# Side-chain edits at a nanobody interface with an ArsR/SmtB family regulator

## The starting interface

The starting design was a 125-residue nanobody (VHH) modelled against a metalloregulator ArsR/SmtB family transcription factor from Bacteroidota. It lay across two helical stretches of the target and reached a neighbouring loop. Every structure and binding effect described here was computed, and none was measured.

Target sequence: MAKKSSGNLAEGRKILRALNHKLRLKLIKYIDKNKGTFVKKMYKDLKLEQSVTSQHLRILREAGIVTTQREGKNIRYFIDYDRVKFIIKRVDDFLD

Starting nanobody sequence: QVQLVESGGGSVQAGGSLRLSCAASGQISIGLTIGWFRQAPGKEREGVAALWRLVGNTYYADSVKGRFTVSLDNAKNTVYLQMNSLKPEDTALYYCAAVEVLGPGVYRPEKYDYWGQGTQVTVSA

A model of the two together, with the target as the first chain:
């Protein structure tokens, strides 16, 4: 267990919590399908409230599952596939 | 340490249907991407369809859109490729492949780490 530092365990817990919600999985699904997208397009297409969508996107961002890039006045959200891959692997190693 | 076993190949006349299965075993992560590839004689291996387990997203090559459907049975760790309205051009050796979280490049065979042995699909005119 020498490689399970306090930071790595806390990071794994954040990702597990972030993935344990049907709406957040819907958001991940939408962002991945659209190869990155804006908040307004997400909540309109998924028929969600803006505030709910923003709240869940913040949770995903804090877990490292999504990143953002400024495009003019708008923020585009992307899946960080490398980060998700890395942390899923760390969670699998921990649970062994 | 993912093992993949395809089944369901065979011969069918044009217009017919087949369902391929890809049974996955070993260390099956929630983030696994499973892709279907095919290779006809004299051609390069090409991506046909894919599924990302985490969110259930599916992807289809243009040549099969509307005719092929990928689905997942989580309880059996099995991905299916339902092939409808088959054409002679669909004749090929079909493979399933897997990789941990992929994103872009789902149709690129070099991006996949684990491969099945393949199952033959033959569509006669």
């Amino acid at each position: 267990m020498a490689k399970k530092s306090s930071g790595n365990l806390a990071e794994g817990r954040k990702i597990l919590r972030a993935l344990n919600h049907k709406l957040r999985l819907k958001l991940i699904k939408y962002i991945d399908k659209n190869k990155g997208t804006f908040v307004k397009k997400m909540y309109k297409d998924l028929k969600l409230e803006q505030s709910v969508t923003s709240q869940h996107l913040r949770i995903l961002r804090e877990a490292g599952i999504v990143t953002t890039q400024r495009e003019g006045k708008n923020i585009r959200y992307f899946i960080d596939y490398d980060r998700v891959k890395f942390i899923i692997k760390r969670v699998d190693d921990f649970l062994d | 340490q993912v093992q993949l076993v395809e089944s369901g190949g065979g011969s069918v006349q044009a217009g017919g249907s087949l369902r391929l299965s890809c049974a996955a075993s070993g260390q099956i992560s929630i983030g696994l991407t499973i892709g279907w590839f095919r290779q006809a004689p004299g051609k390069e291996r090409e991506g046909v369809a894919a599924l990302w387990r985490l969110v259930g997203n599916t992807y289809y090559a243009d040549s099969v859109k509307g005719r092929f459907t990928v689905s997942l049975d989580n309880a059996k760790n099995t991905v299916y490729l339902q092939m409808n309205s088959l054409k002679p051009e669909d004749t090929a050796l079909y493979y399933c492949a897997a990789v941990e979280v992929l994103g872009p490049g789902v149709y690129r065979p070099e991006k996949y780490d684990y491969w099945g042995q393949g199952t033959q699909v033959t569509v006669s005119a």

Residues are numbered sequentially along each chain, without an antibody numbering scheme. CDR2 supplied most of the initial contacts. Its W52 rested against target I28, D32 and Y81, and its L54 against target loop residue L19. Binder V55 packed against target I28 and K29, with a hydrogen bond from its backbone to K29. Further hydrogen bonds joined binder N57 to target K29 and D32, the backbone of binder T58 to target K33, and binder Y59 to target D32. CDR3 covered the other helical stretch, where its E100, V101 and P104 lay over target Y81 and K85.

Each round edited the best nanobody so far, called the parent sequence, and was judged against it.

## CDR2 and CDR3 on the target helices

Round 1 introduced L54F/G103Y, which was predicted to lose on binding against the parent sequence. Binder L54 in CDR2 had packed against target L19, while G103 in CDR3 had only grazed target Y81. With an aromatic ring at both positions, the nanobody could not be placed with confidence. Crowding was a plausible cause, but the effects of the two edits could not be separated.

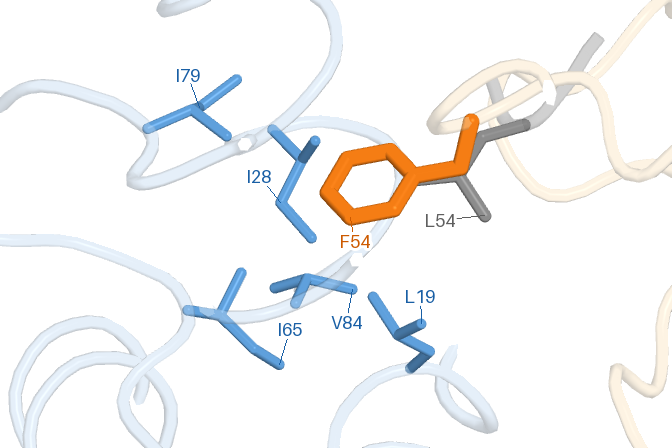
Binder edit L54F, with the old side chain in gray, the new one in orange, and target L19, I28, I65, I79 and V84 in blue. These views use one predicted model apiece and draw its polar contacts as dashes; some don't hold up in repeat predictions, and the text doesn't count them.

For the L54D variant of round 2, predicted affinity fell sharply. No reliable pose remained once aspartate replaced the leucine that had met target L19. A carboxylate is costly to strip of water, and a hydrocarbon surface offers nothing in return, which probably made it a poor match here.

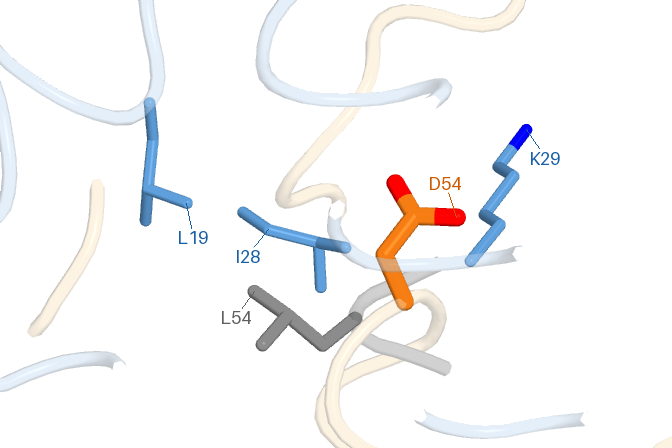
Binder edit L54D beside target L19, I28 and K29.

In round 3, N57T/V101P compromised the modelled affinity. Binder N57 had lain against target K29 and hydrogen-bonded to its backbone, its side chain and target D32, while binder V101 had covered target Y81 and K85. The variant's position on the target was uncertain. Threonine may have been too short to reproduce the amide's bonds, or proline may have distorted CDR3.

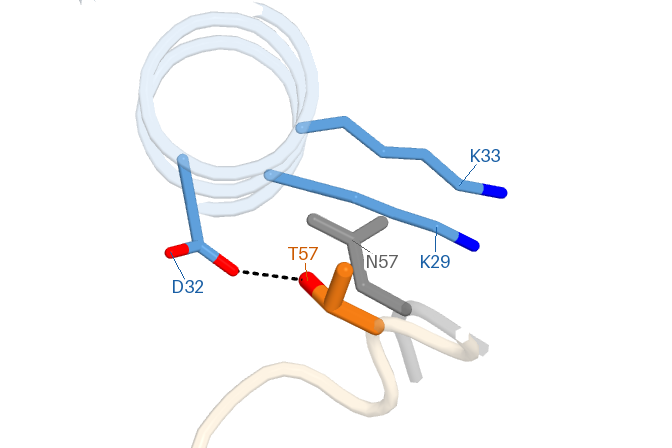
Binder edit N57T with target K29, D32 and K33.

Round 4 combined E100A/G103Y in CDR3 and was expected to bind less well than the parent sequence. Binder E100 had packed against target K85, which the shorter alanine scarcely reached. Tyrosine at binder position 103 made no more than the glancing contact with target Y81 that glycine had made. Binder D113 gained a salt bridge to target K85, but this apparently did not offset the cost of the paired edits.

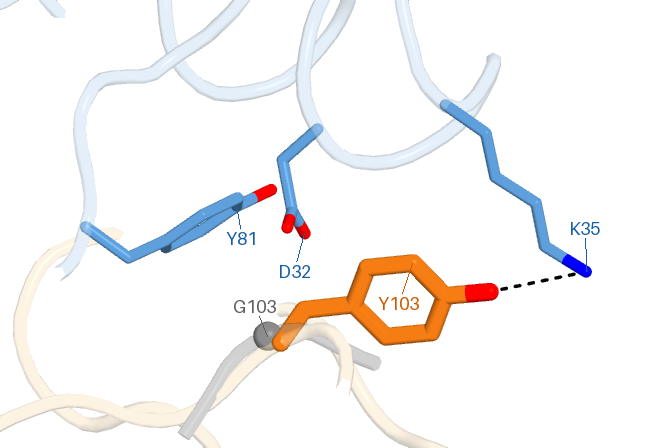
Binder edit G103Y near target D32, K35 and Y81.

## CDR1 near target I88 and CDR2 near target K29 and D32

With S29P/V55Q in round 5, computed affinity dropped steeply. Binder S29 in CDR1 had brushed target I88 and D92, whereas binder V55 had sat against target I28 and K29 and bonded to the latter through its backbone. The variant had no dependable pose. A longer, polar glutamine could have spoiled that compact packing, and proline could have constrained CDR1, but neither edit was tested alone.

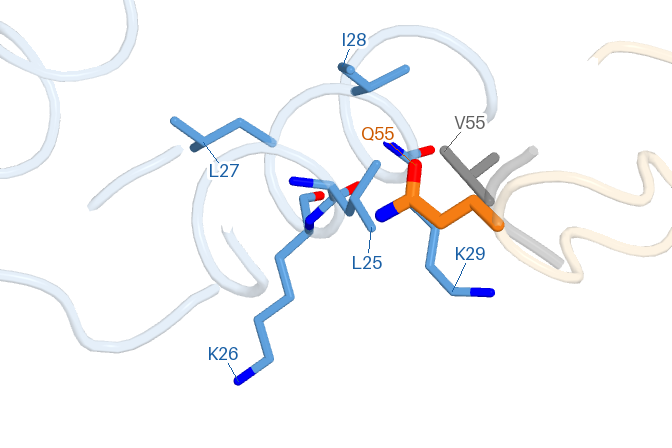
Binder edit V55Q, overlaid on the parent pose, with target residues L25 through K29.

Round 6 tested G56P, and predicted affinity was severely compromised. Binder G56 had made only marginal contact with target K29, yet its replacement left no confidently modelled complex. Glycine permits backbone angles that proline cannot adopt, so it probably allowed the CDR2 turn to present the flanking V55 and N57 to the target.

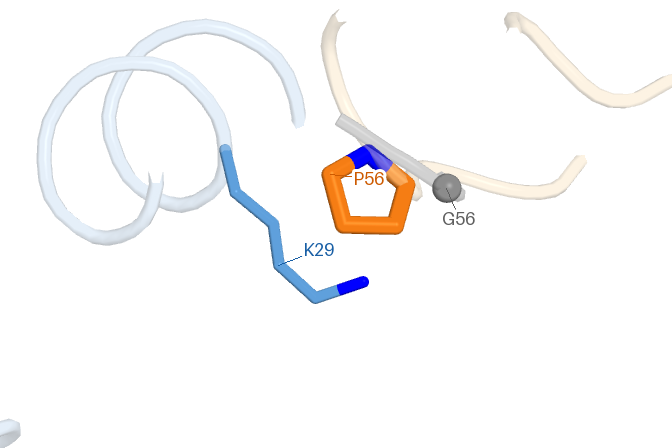
Binder edit G56P, superimposed on the parent pose, next to target K29.

In round 7, I30V/Y59S was predicted to lose heavily to the parent sequence. Binder I30 had lightly touched target I88, and binder Y59 had hydrogen-bonded to target D32. Both side chains became shorter, and no pose could be assigned with confidence. Serine retained a hydroxyl but probably could not carry it as far as the aspartate, although the CDR1 edit may also have contributed.

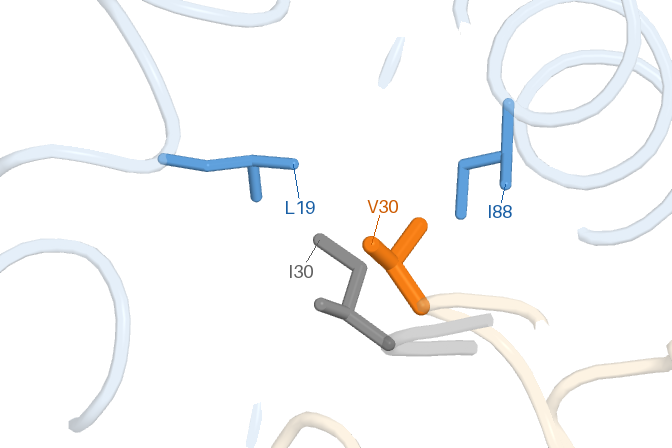
Binder edit I30V, laid onto the parent pose, with target L19 and I88.

For G31L in round 8, modelled affinity fell. This CDR1 glycine had been at the edge of contact with target I88. Although leucine is chemically suited to an isoleucine neighbour, the variant could not be reliably positioned, suggesting that the loop needed the small size or flexibility of glycine.

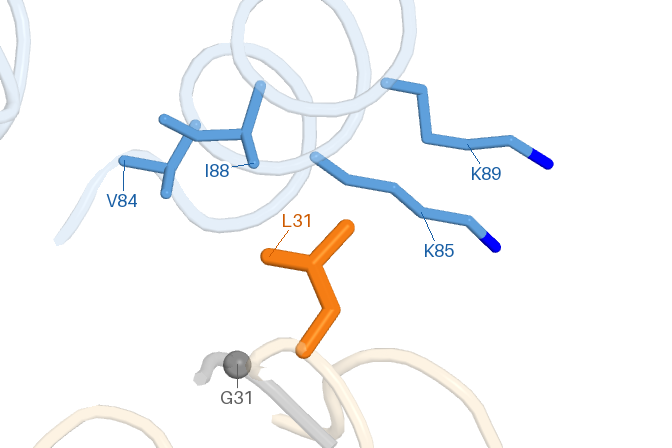
Binder edit G31L with target V84, K85, I88 and K89.

## Around target Y81 and D32

Round 9 introduced L102V, which improved the predicted affinity and was carried forward. Binder L102 in CDR3 had only skimmed target Y81, and the valine made no persistent target contact in this model. Binder L54 also lost its packing against target L19. These contacts did not explain the gain, though an effect of the β-branched valine on loop shape was possible.

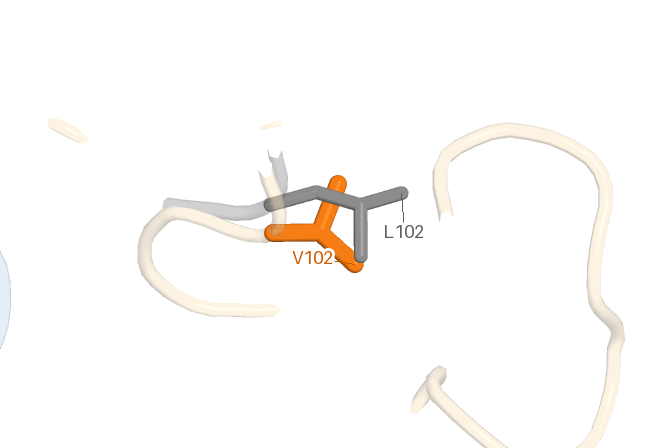
Binder edit L102V, with no target residue close enough to be drawn.

Against the new parent sequence, Y59F in round 10 was predicted to lose by a wide margin. Removing the hydroxyl eliminated the hydrogen bond to target D32 and left the ring hardly touching that residue. Binder N57 also lost a hydrogen bond to target K29. The hydroxyl therefore appeared both to engage the carboxylate and to steady nearby CDR2 contacts.

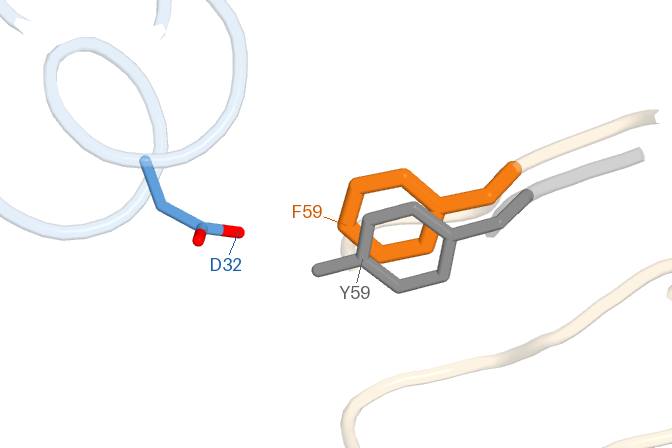
Binder edit Y59F beside target D32.

For the V101G variant of round 11, computed affinity declined. The valine had packed against target Y81 and K85, whereas glycine kept only a faint contact with Y81. Loss of nonpolar contact with the aromatic ring and the lysine's aliphatic chain was the likely cost in this background.

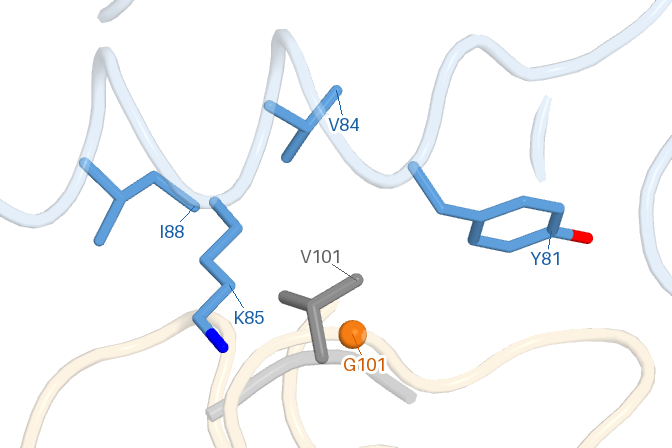
Binder edit V101G with target Y81, V84, K85 and I88.

## The target loop and the surface around I88

In round 12, I30R/V101G improved the modelled affinity, and both edits entered the parent sequence. Binder I30 had by then been packing against target I88. Arginine preserved that contact and added hydrogen bonds to target N20 and the backbone of target L19, while binder G101 gave up the valine's contacts with target Y81 and K85.

Because V101G alone had been unfavorable on the same parent, the gain pointed to I30R. Arginine plausibly suited the site because its aliphatic stem could lie on the isoleucine while its guanidinium group reached polar atoms in the loop. Whether it would have fared better still with V101 retained was not tested.

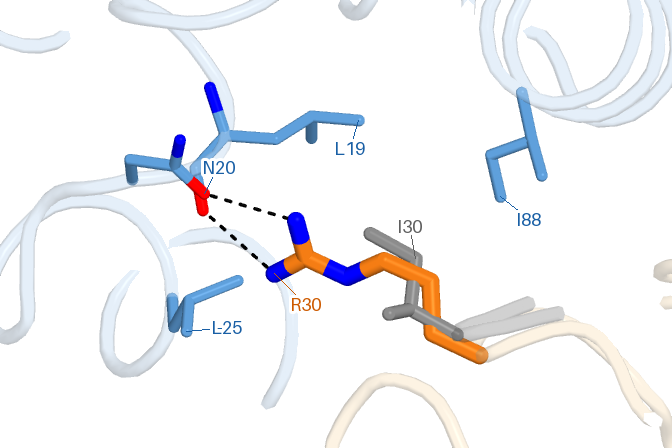
Binder edit I30R with target L19, N20, L25 and I88.

Round 13 tested L54M, which was expected to bind far less well than the parent sequence. Binder L54 now rested on target L25, but methionine contacted target L19 and V84 instead. Binder R30 lost its packing against target I88, while binder D113 gained a salt bridge to target K85. Hydrophobicity alone thus seemed insufficient, and leucine's branched shape may have mattered both locally and for the seating of CDR1.

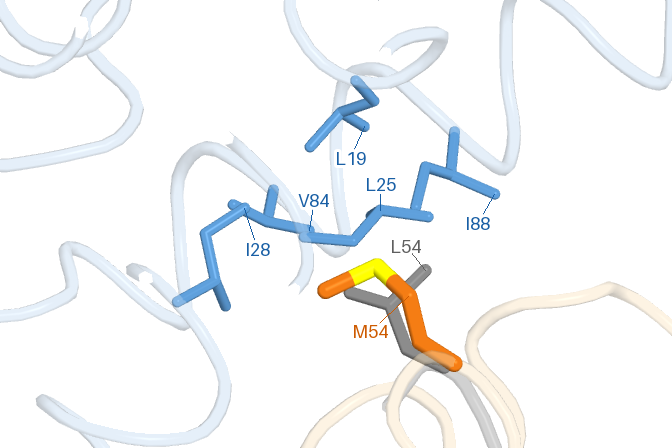
Binder edit L54M among target L19, L25, I28, V84 and I88.

With G31F in round 14, predicted affinity fell sharply. The glycine had again only grazed target I88, and the phenylalanine variant gave no trustworthy pose. Together with G31L, this suggested that the CDR1 position had little tolerance for a bulky side chain.

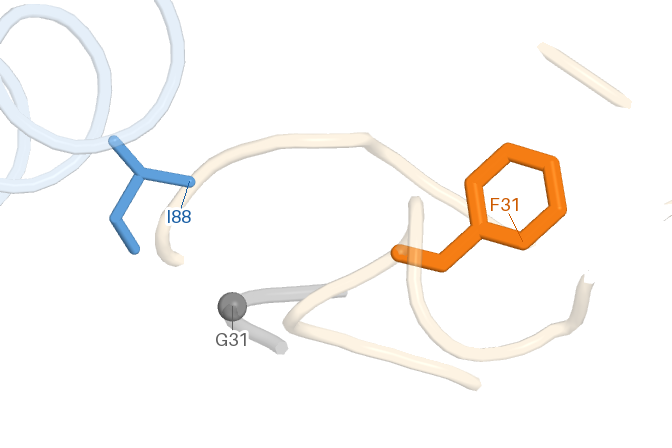
Binder edit G31F, overlaid on the parent pose, near target I88.

## The CDR2 contact with target D32

In round 15, Y59W severely compromised the computed affinity. The tyrosine had hydrogen-bonded to target D32, and with tryptophan the complex could not be modelled confidently. An indole can donate a hydrogen bond, but its donor sits at a different place on a larger ring system and probably could not stand in for the hydroxyl.

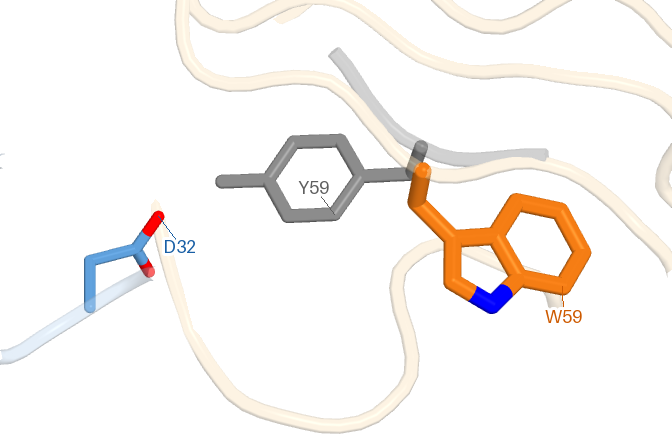
Binder edit Y59W, superimposed on the parent pose, with target D32.

Round 16 paired Y59F/G103I and was predicted to lose heavily on binding. The parent sequence had a hydrogen bond from Y59 to target D32 and a slight contact from G103 to target Y81, whereas the variant's placement was unresolved. Y59F alone had already been very costly, so any additional effect of the CDR3 isoleucine remained unknown.

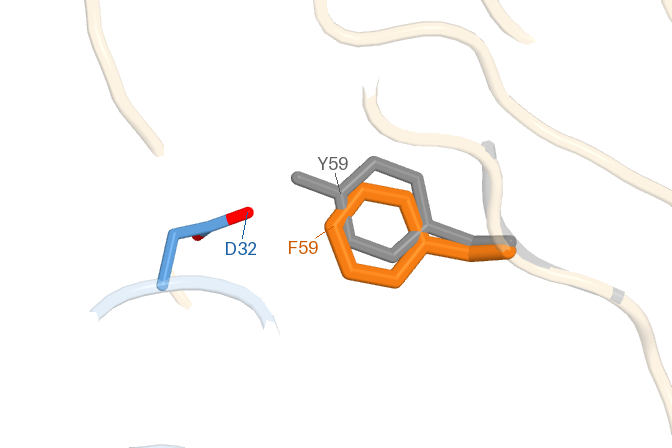
Binder edit Y59F, laid onto the parent pose, beside target D32.

## Along the target helix from Y81 to D92

For R53K/E100Q in round 17, predicted affinity rose, and both edits were kept. Neither arginine nor lysine at CDR2 position 53 made a lasting target contact, and glutamine at CDR3 position 100 packed against target K85 as glutamate had. The new contacts appeared elsewhere: binder S29 hydrogen-bonded to target D92, binder L54 packed against target I88, and binder Y59 added packing against target D32. A small resettling of the loops may have been responsible, but it could not be assigned to either edit. A negative charge beside target K85 was apparently dispensable.

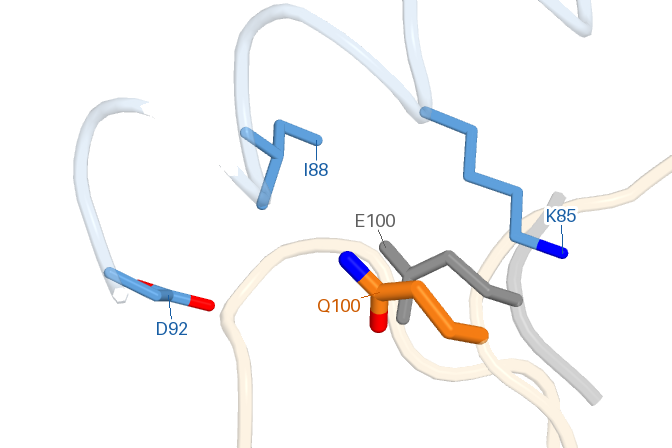
Binder edit E100Q with target K85, I88 and D92.

Round 18 restored two starting residues through R30I/V102L, and modelled affinity was severely compromised. Isoleucine lost the hydrogen bonds to target N20 and the L19 backbone and scarcely met target I88, which also lost its contact with binder L54. At binder position 102, valine had by this stage come to pack against target Y81, and leucine did likewise. The contact changes implicated the loss of arginine, although round 9 suggested that the return to leucine could have contributed.

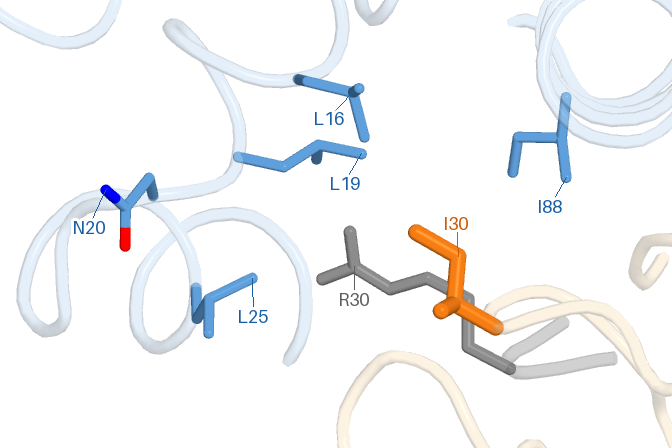
Binder edit R30I with target L16, L19, N20, L25 and I88.

## The interface as a whole

The best design was that of round 17, carrying I30R/R53K/E100Q/V101G/L102V. It was predicted to bind far better than the starting nanobody, and its interface was modelled with confidence.

Final nanobody sequence: QVQLVESGGGSVQAGGSLRLSCAASGQISRGLTIGWFRQAPGKEREGVAALWKLVGNTYYADSVKGRFTVSLDNAKNTVYLQMNSLKPEDTALYYCAAVQGVGPGVYRPEKYDYWGQGTQVTVSA

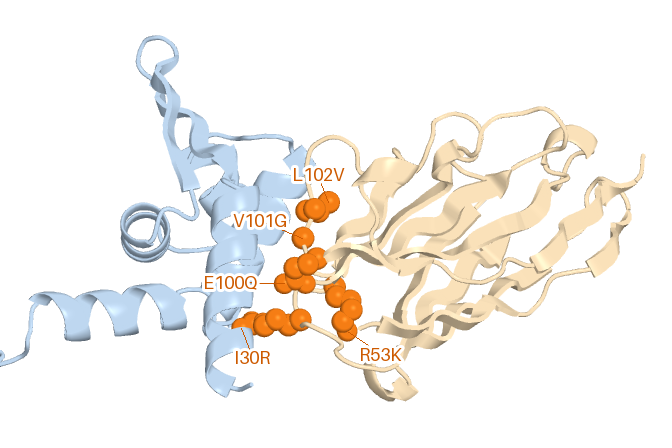
The whole final complex, with the target in pale blue, the binder in pale orange, and side chains that differ from the start as orange spheres.

The predictions favored a CDR2 that combined fitted nonpolar side chains with well-placed hydrogen bonds. Binder W52, which was never varied, covered target I28, D32 and Y81, and the branched L54 and V55 of the binder together met target L25, I28, K29 and I88. The amide of binder N57 engaged target K29 and D32, while position 59 called for tyrosine with its hydroxyl on D32. In CDR1, the models favored arginine at position 30, spanning target I88 and the L19–N20 loop, alongside a serine at 29 that reached target D92. In CDR3, they preferred valine to leucine at 102, near target Y81, and accepted neutral glutamine at 100 against target K85.

The predictions disfavored aspartate or methionine at binder position 54, every tested replacement of Y59, proline at 56 and bulky residues at 31. Glycine at 101 was part of a gain only when accompanied by R30. Large side chains at 103 appeared only in unfavorable pairs, so the evidence against them was weaker. Overall, the models favored keeping the CDR2 contact residues and the glycines at 31 and 56, while extending a long hydrogen-bond donor from CDR1 to the target loop.